Interviewer: An isoleucine stands out among the mostly polar and charged residues at this site on a BON domain-containing protein from Legionellales. We begin with that target and a helical minibinder.

Target: MKYIILICSIGLFLSSCQRLNSPDFFNLTPGDNVITQRVQTAFAQTPRLEKAPIDVSVEHGIVSLSGFVKTIRQSDTAESVATQVEGVKQVENNLIVRK

Starting binder: SNYNYYNNYQALKQIKLQIKTSKKNAKQLIKRHPKSKEKIKKIKKMIEELDEIEKEEAQQQQQQSQQQQQQIYHLLHERLDKLRELLYKLDDQ

A model of the two together, with the target as the first chain:
Amino acid sequence: MKYIILICSIGLFLSSCQRLNSPDFFNLTPGDNVITQRVQTAFAQTPRLEKAPIDVSVEHGIVSLSGFVKTIRQSDTAESVATQVEGVKQVENNLIVRK
Amino acid sequence: SNYNYYNNYQALKQIKLQIKTSKKNAKQLIKRHPKSKEKIKKIKKMIEELDEIEKEEAQQQQQQSQQQQQQIYHLLHERLDKLRELLYKLDDQ
């Protein structure tokens, strides 16, 4: 009893709340950060998108693509690849095609 | 079930976004290749066809069945694929 109260008084900000108050470890759905990493990995494994400076932003499963590609086919390829990634609900293609 | 209805609605929403992007790219390509008059004419015609399908879809939105949503999606997807092939050819010039 004494040691639990003392830990809560001093360690509440650092250790006890972190171990007990993180319900997110029960959530098995991928978060936006995981979706971002999966999209970036899929782009890195896509030869048509090699060296394209594409910025990926994910919010609530909505992927926004920005940056530059050299061809319209690259733009469409990036959108198609992102759409197929697990957890992606929608893709907003804001890529700029610049030769 | 409601799950299948939601998926068809999301597919229609996504294809409309893809059409918007392709129209933007078409406008830029036409400016860059003003002498490609035959391809420009075909591109403009295909954009008009997409616009007509989307206009008819907007008039029916209140009472679309899942079958109607799938038919509209497939028609839009087919027309968009043909437009994209023309855009890719022009972009490659």

How do they meet?

Designer: Every structure and binding effect here is predicted by computation, with nothing measured. The isoleucine is target I72, on a helix with R73, D76 and E79, beside a strand carrying Q90, V91 and N93. The binder's first helix runs along that strand and reaches E79 and I72, while its third faces the target helix. Each trial is compared with the reference, the best design so far.

Interviewer: What does L90K do in the binder's third helix?

Designer: It ranks far lower, and no reliable pose emerges. Binder L90 has no stable target contact, so the interface doesn't explain this. A charged lysine may disturb the binder's own packing.

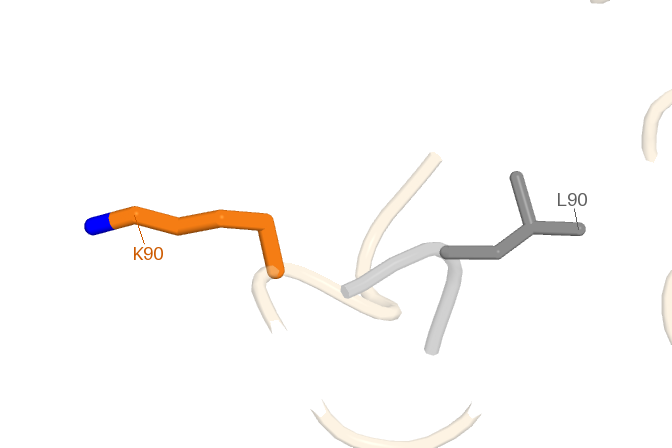
L90K is overlaid on the earlier pose, old side chain gray and new orange, with no target residue (blue in these close-ups) near enough to draw. The close-ups each come from a single predicted structure, whose polar contacts are dashed; only those that persist from model to model count as bonds in the text.

Interviewer: And its neighbor, with D91S?

Designer: That is computed to be strongly unfavorable. Binder D91 rests against target I72, hydrogen-bonds to its backbone, and holds target K99 through a salt bridge and a backbone hydrogen bond. Serine is shorter and uncharged, which may be why the complex can't be placed with confidence.

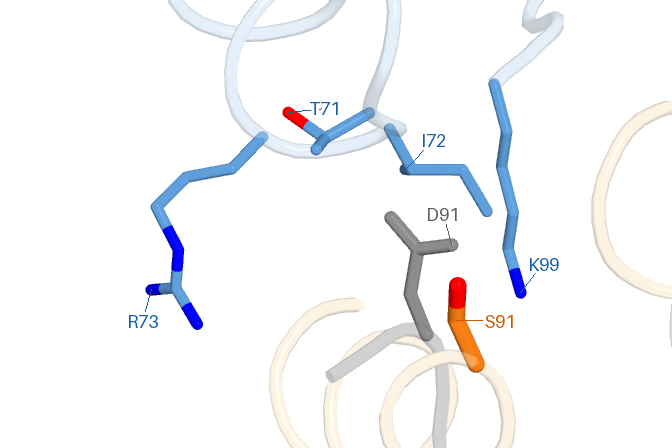
D91S is shown with target T71, I72, R73 and K99.

Interviewer: How about Q10D/Q14D/R84D?

Designer: The combination ranks much lower, with an uncertain pose. Binder Q10 only grazes the target, but Q14 hydrogen-bonds to target E79 and the V91 backbone, and R84 forms a salt bridge with target D76. New acids facing an acidic patch could repel it, though no single substitution can be blamed.

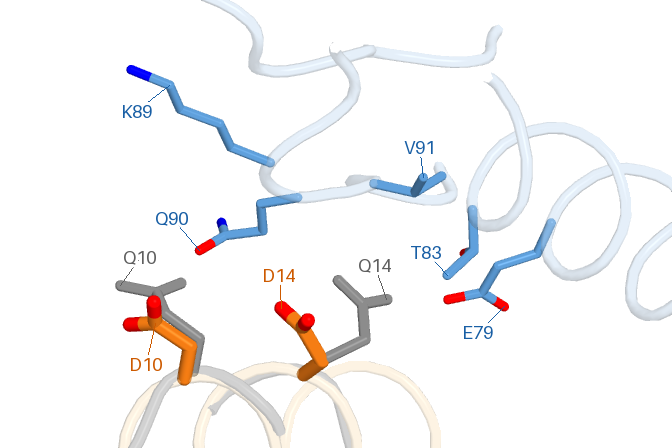
Q14D and Q10D are overlaid on the earlier pose beside target E79, T83, K89, Q90 and V91.

Interviewer: What happens with L87E in the third helix?

Designer: It ranks lower. The leucine has no lasting target contact, whereas the glutamate puts negative charge near target D76, a plausible source of repulsion. Binder Q14 also loses its hydrogen bond to target E79.

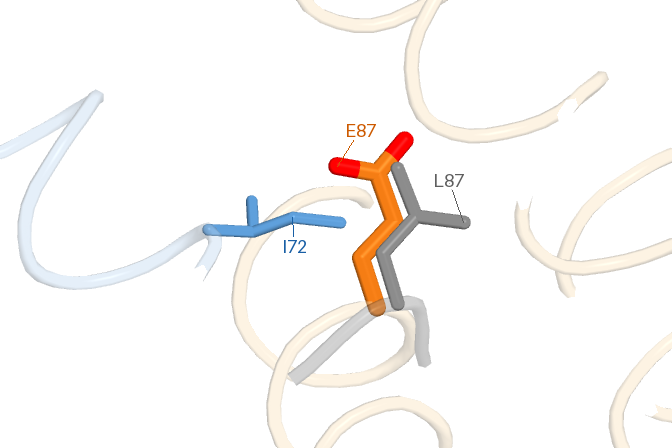
L87E is shown with target I72.

Interviewer: What about D91L?

Designer: Leucine there is computed to be very unfavorable, and no dependable pose results. It has roughly aspartate's shape, but its side chain can neither accept a hydrogen bond from the target I72 backbone nor pair with K99. That suggests shape alone is insufficient.

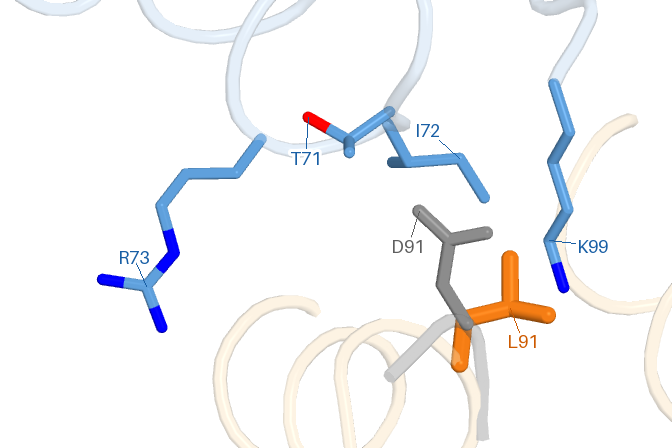
D91L is shown with target T71, I72, R73 and K99.

Interviewer: How does K13E/R84I fare?

Designer: It ranks far below the reference, without a trustworthy pose. Binder K13, in the first helix, just brushes target Q90, while R84 pairs with target D76, which isoleucine cannot do. Losing that salt bridge is a likely cost, but the charge reversal at 13 may contribute.

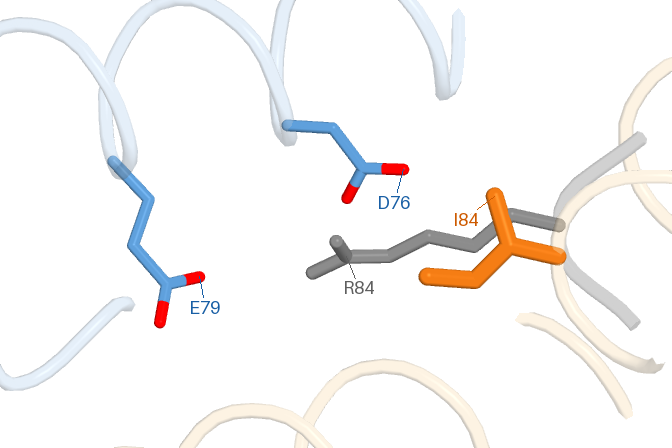
R84I is shown with target D76 and E79.

Interviewer: And L87V/Y88F?

Designer: This pair also ranks much lower, its placement unresolved. Binder Y88 lies against target I72, R73 and D76 and hydrogen-bonds to D76. Phenylalanine keeps the ring but lacks the hydroxyl. That could matter, although the smaller side chain at 87 arrives with it.

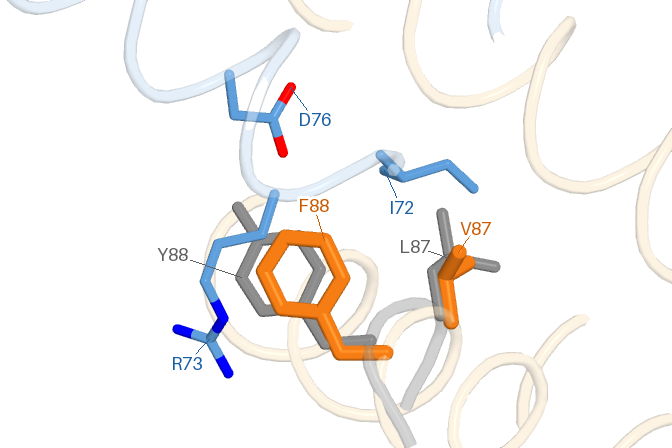
Y88F and L87V are overlaid on the earlier pose beside target I72, R73 and D76.

Interviewer: Suppose the pair is L87V/D91F?

Designer: The result is computed to be unfavorable. Binder V87 now touches target I72, but F91 hardly does, and the aspartate's polar contacts vanish. Binder D92 takes over the hydrogen bond to the I72 backbone and leans on target T71, while binder E85 pairs with target R73. These replacements may compensate in part.

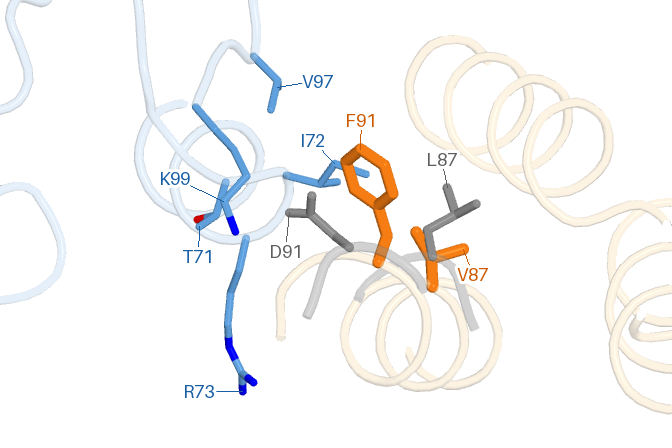
D91F and L87V are shown with target T71, I72, R73, V97 and K99.

Interviewer: What comes of Q10N/L17R/L87F?

Designer: Together they rank far lower, and the model settles on no convincing pose. Binder L17 ordinarily sits against target Q90, while Q10 and L87 have little or no target contact. A long, charged arginine or a bulky ring might disrupt the fit, but the contacts can't tell us which.

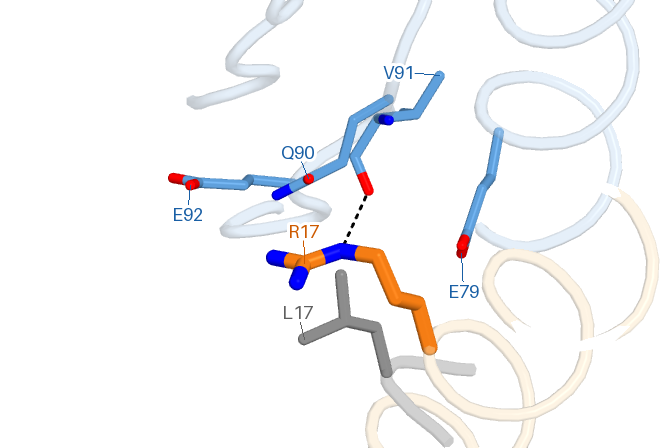
L17R is shown with target E79, Q90, V91 and E92.

Interviewer: And L87A on its own?

Designer: Alanine ranks lower. It skims target I72, and target E79 gains a salt bridge with binder R84 while losing its hydrogen bond to Q14. Since glutamate also does worse here, leucine may help support the binder's helices in their arrangement.

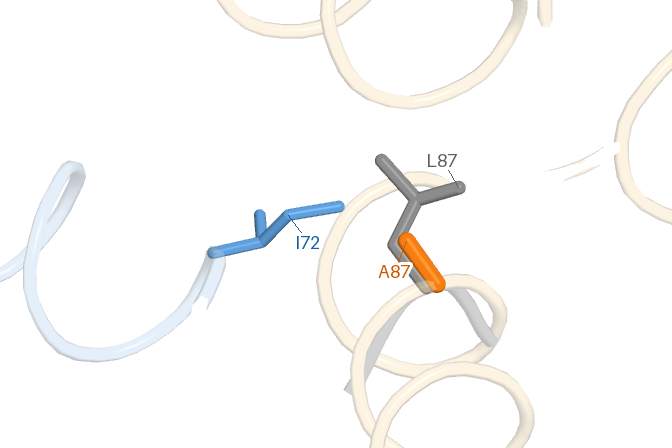
L87A is shown beside target I72, with the old binder overlaid on the new pose.

Interviewer: What does Q18S do in the first helix?

Designer: It ranks far higher and becomes the reference. The glutamine merely rests against target E79, whereas serine hydrogen-bonds to it. The pose shifts, binder R84 gains a salt bridge to E79, and Q14 gives up its bond there. L87A makes that same exchange without benefit, so the likelier explanation is the short hydroxyl side chain and the fit it allows.

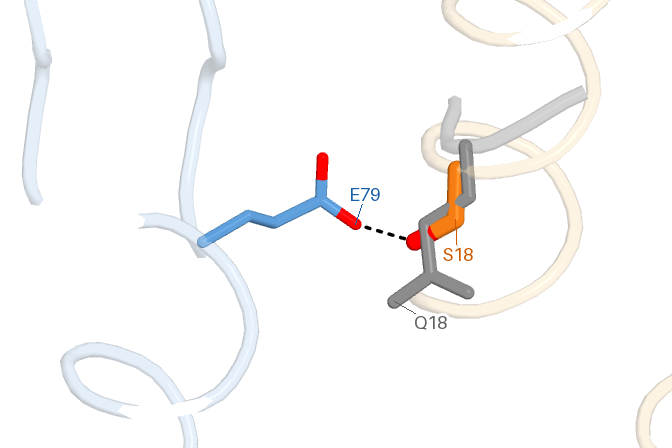
Q18S is shown with target E79.

Interviewer: With S18 in place, how does L17R/Y88H compare?

Designer: It is computed to be highly unfavorable. Binder H88 retains the tyrosine's contacts, including the hydrogen bond to target D76. R17 grazes target Q90 and V91, as leucine does in the reference, plus E92. The pose moves and even adds contacts, including binder D92 with target R73, so the contacts leave this drop unexplained.

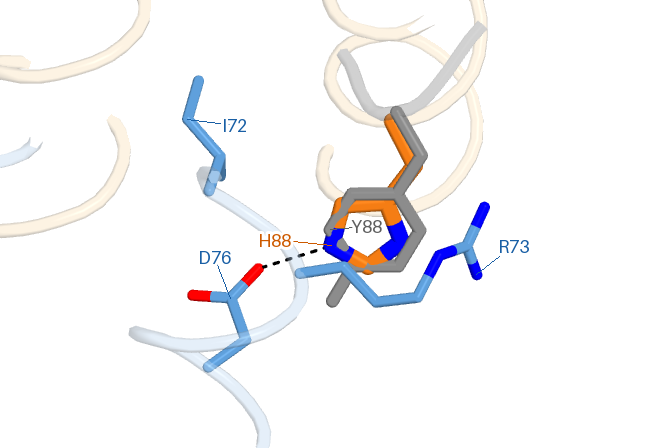
Y88H is shown with target I72, R73 and D76.

Interviewer: What about Q10N/I72L/D91E, where I72 is the binder's own?

Designer: That ranks much lower. Binder N10 keeps a backbone hydrogen bond to target Q90 but loses the packing Q10 now makes against target K89. Binder position 72, in the third helix, has no stable target contact either way. In a shifted pose, E91 holds target I72, adds T71 and releases K99, while binder D92 pairs with R73. This trial alone can't separate those effects.

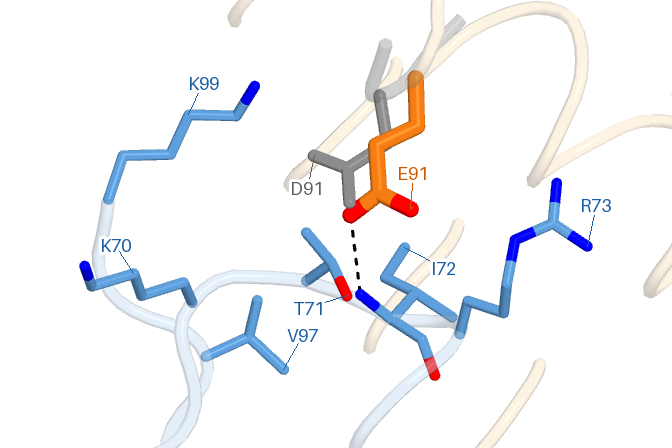
D91E is shown with target K70, T71, I72, R73, V97 and K99.

Interviewer: And Q10H/L17Q/R32Q, all in the first helix?

Designer: They are computed to be strongly unfavorable. The pose changes: binder H10 keeps the backbone bond to target Q90 but leaves K89, Q17 only brushes target V91, and Q32 lacks arginine's hydrogen bond to the target V97 backbone. Several small losses may add up.

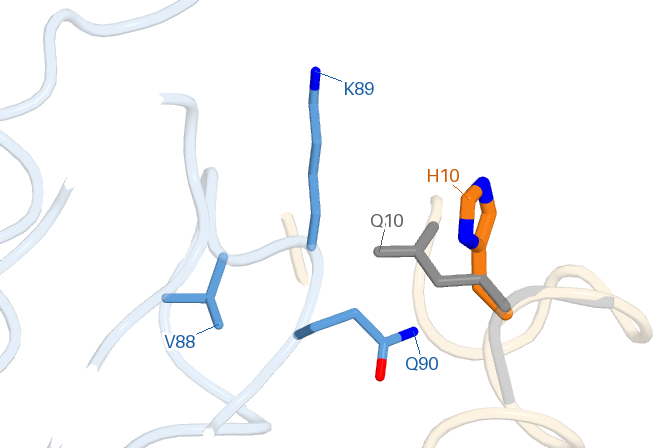
Q10H is shown with target V88, K89 and Q90.

Interviewer: How does Y5F/D91E turn out?

Designer: It ranks higher and is carried forward. Binder position 5, in the first helix, has no stable target contact before or after. E91 again trades target K99 for T71 while keeping its packing and hydrogen bond at I72. As the pose shifts, binder L87 meets target I72 and D92 pairs with R73. The longer acid may suit this spot, though Y5F could share the credit. The earlier drop with D91E therefore probably involves Q10N or I72L.

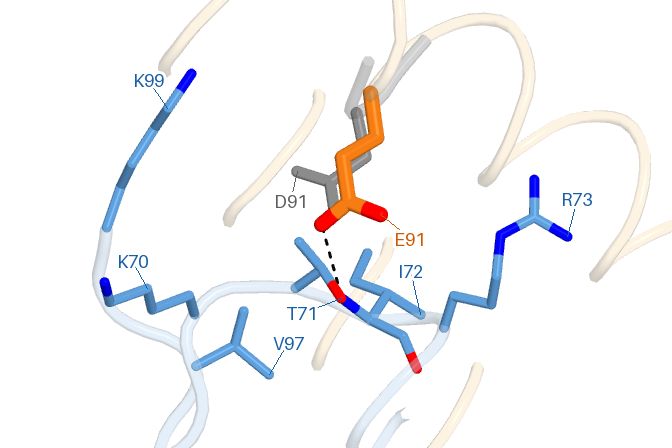
D91E is shown with target K70, T71, I72, R73, V97 and K99.

Interviewer: What about K24R/K39L/Q66A, with one substitution in each helix?

Designer: The set is computed to be favorable, giving a new reference. Binder K24 makes only glancing contact with target N93 and L95, while arginine's broad, hydrogen-donating tip bonds to the N93 backbone. That is a plausible gain, but positions 39 and 66, though without stable target contacts, could help through the binder's fold.

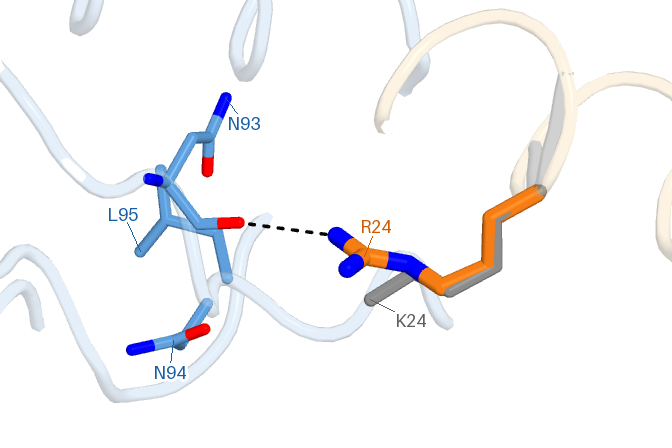
K24R is shown with target N93, N94 and L95.

Interviewer: And R84Q?

Designer: It ranks far lower, so the arginine stays. Glutamine still lies against target D76, but the salt bridges to D76 and E79 disappear, as does the one between binder D92 and target R73. This single substitution suggests the acidic patch needs a positive partner, consistent with the earlier combinations containing R84D and R84I.

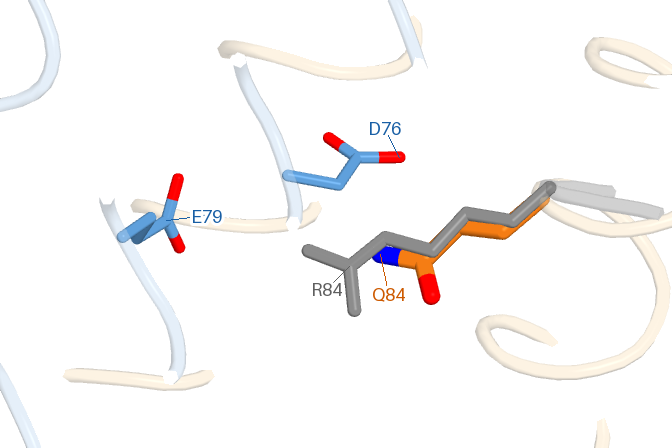
R84Q is shown with target D76 and E79.

Interviewer: Which design is best overall?

Designer: The one carrying Y5F/Q18S/K24R/K39L/Q66A/D91E. It ranks far higher than the start, and its interface is predicted with confidence.

Final binder: SNYNFYNNYQALKQIKLSIKTSKRNAKQLIKRHPKSKELIKKIKKMIEELDEIEKEEAQQQQQQSAQQQQQIYHLLHERLDKLRELLYKLEDQ

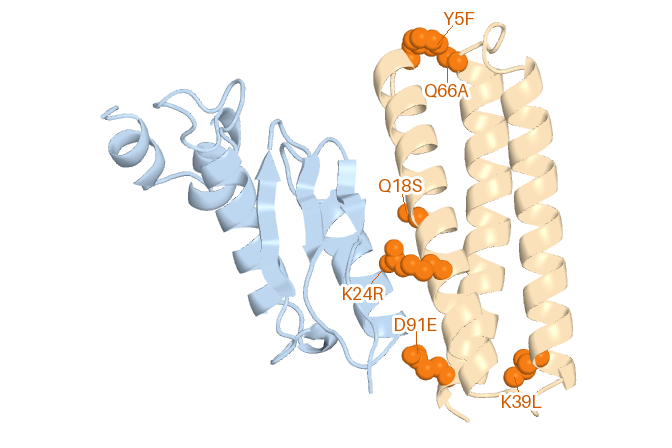
The final complex has the target in pale blue and the binder in pale orange, with orange spheres marking side chains that differ from the start.

Interviewer: What does this target want from a binder?

Designer: The predictions favor polar partners for target D76 and E79: arginine at binder 84 bridging both, a small hydroxyl at 18 for E79, and tyrosine at 88 bonding to D76. They favor surrounding target I72 with binder N25, L29 and Y88, with an acid at 91 reaching its backbone and D92 pairing with target R73. Along the target strand, the preferred design uses binder Q14 and R24 to hydrogen-bond to the backbone, and L17 and T21 for packing.

They disfavor removing the positive charge at binder 84, bringing acids near target D76, and putting serine or hydrophobic residues at binder 91. They also favor keeping the binder's leucines at 87 and 90, despite their limited target contact. The case for retaining Q10, L17 and Y88 is less certain, because those change only in combinations.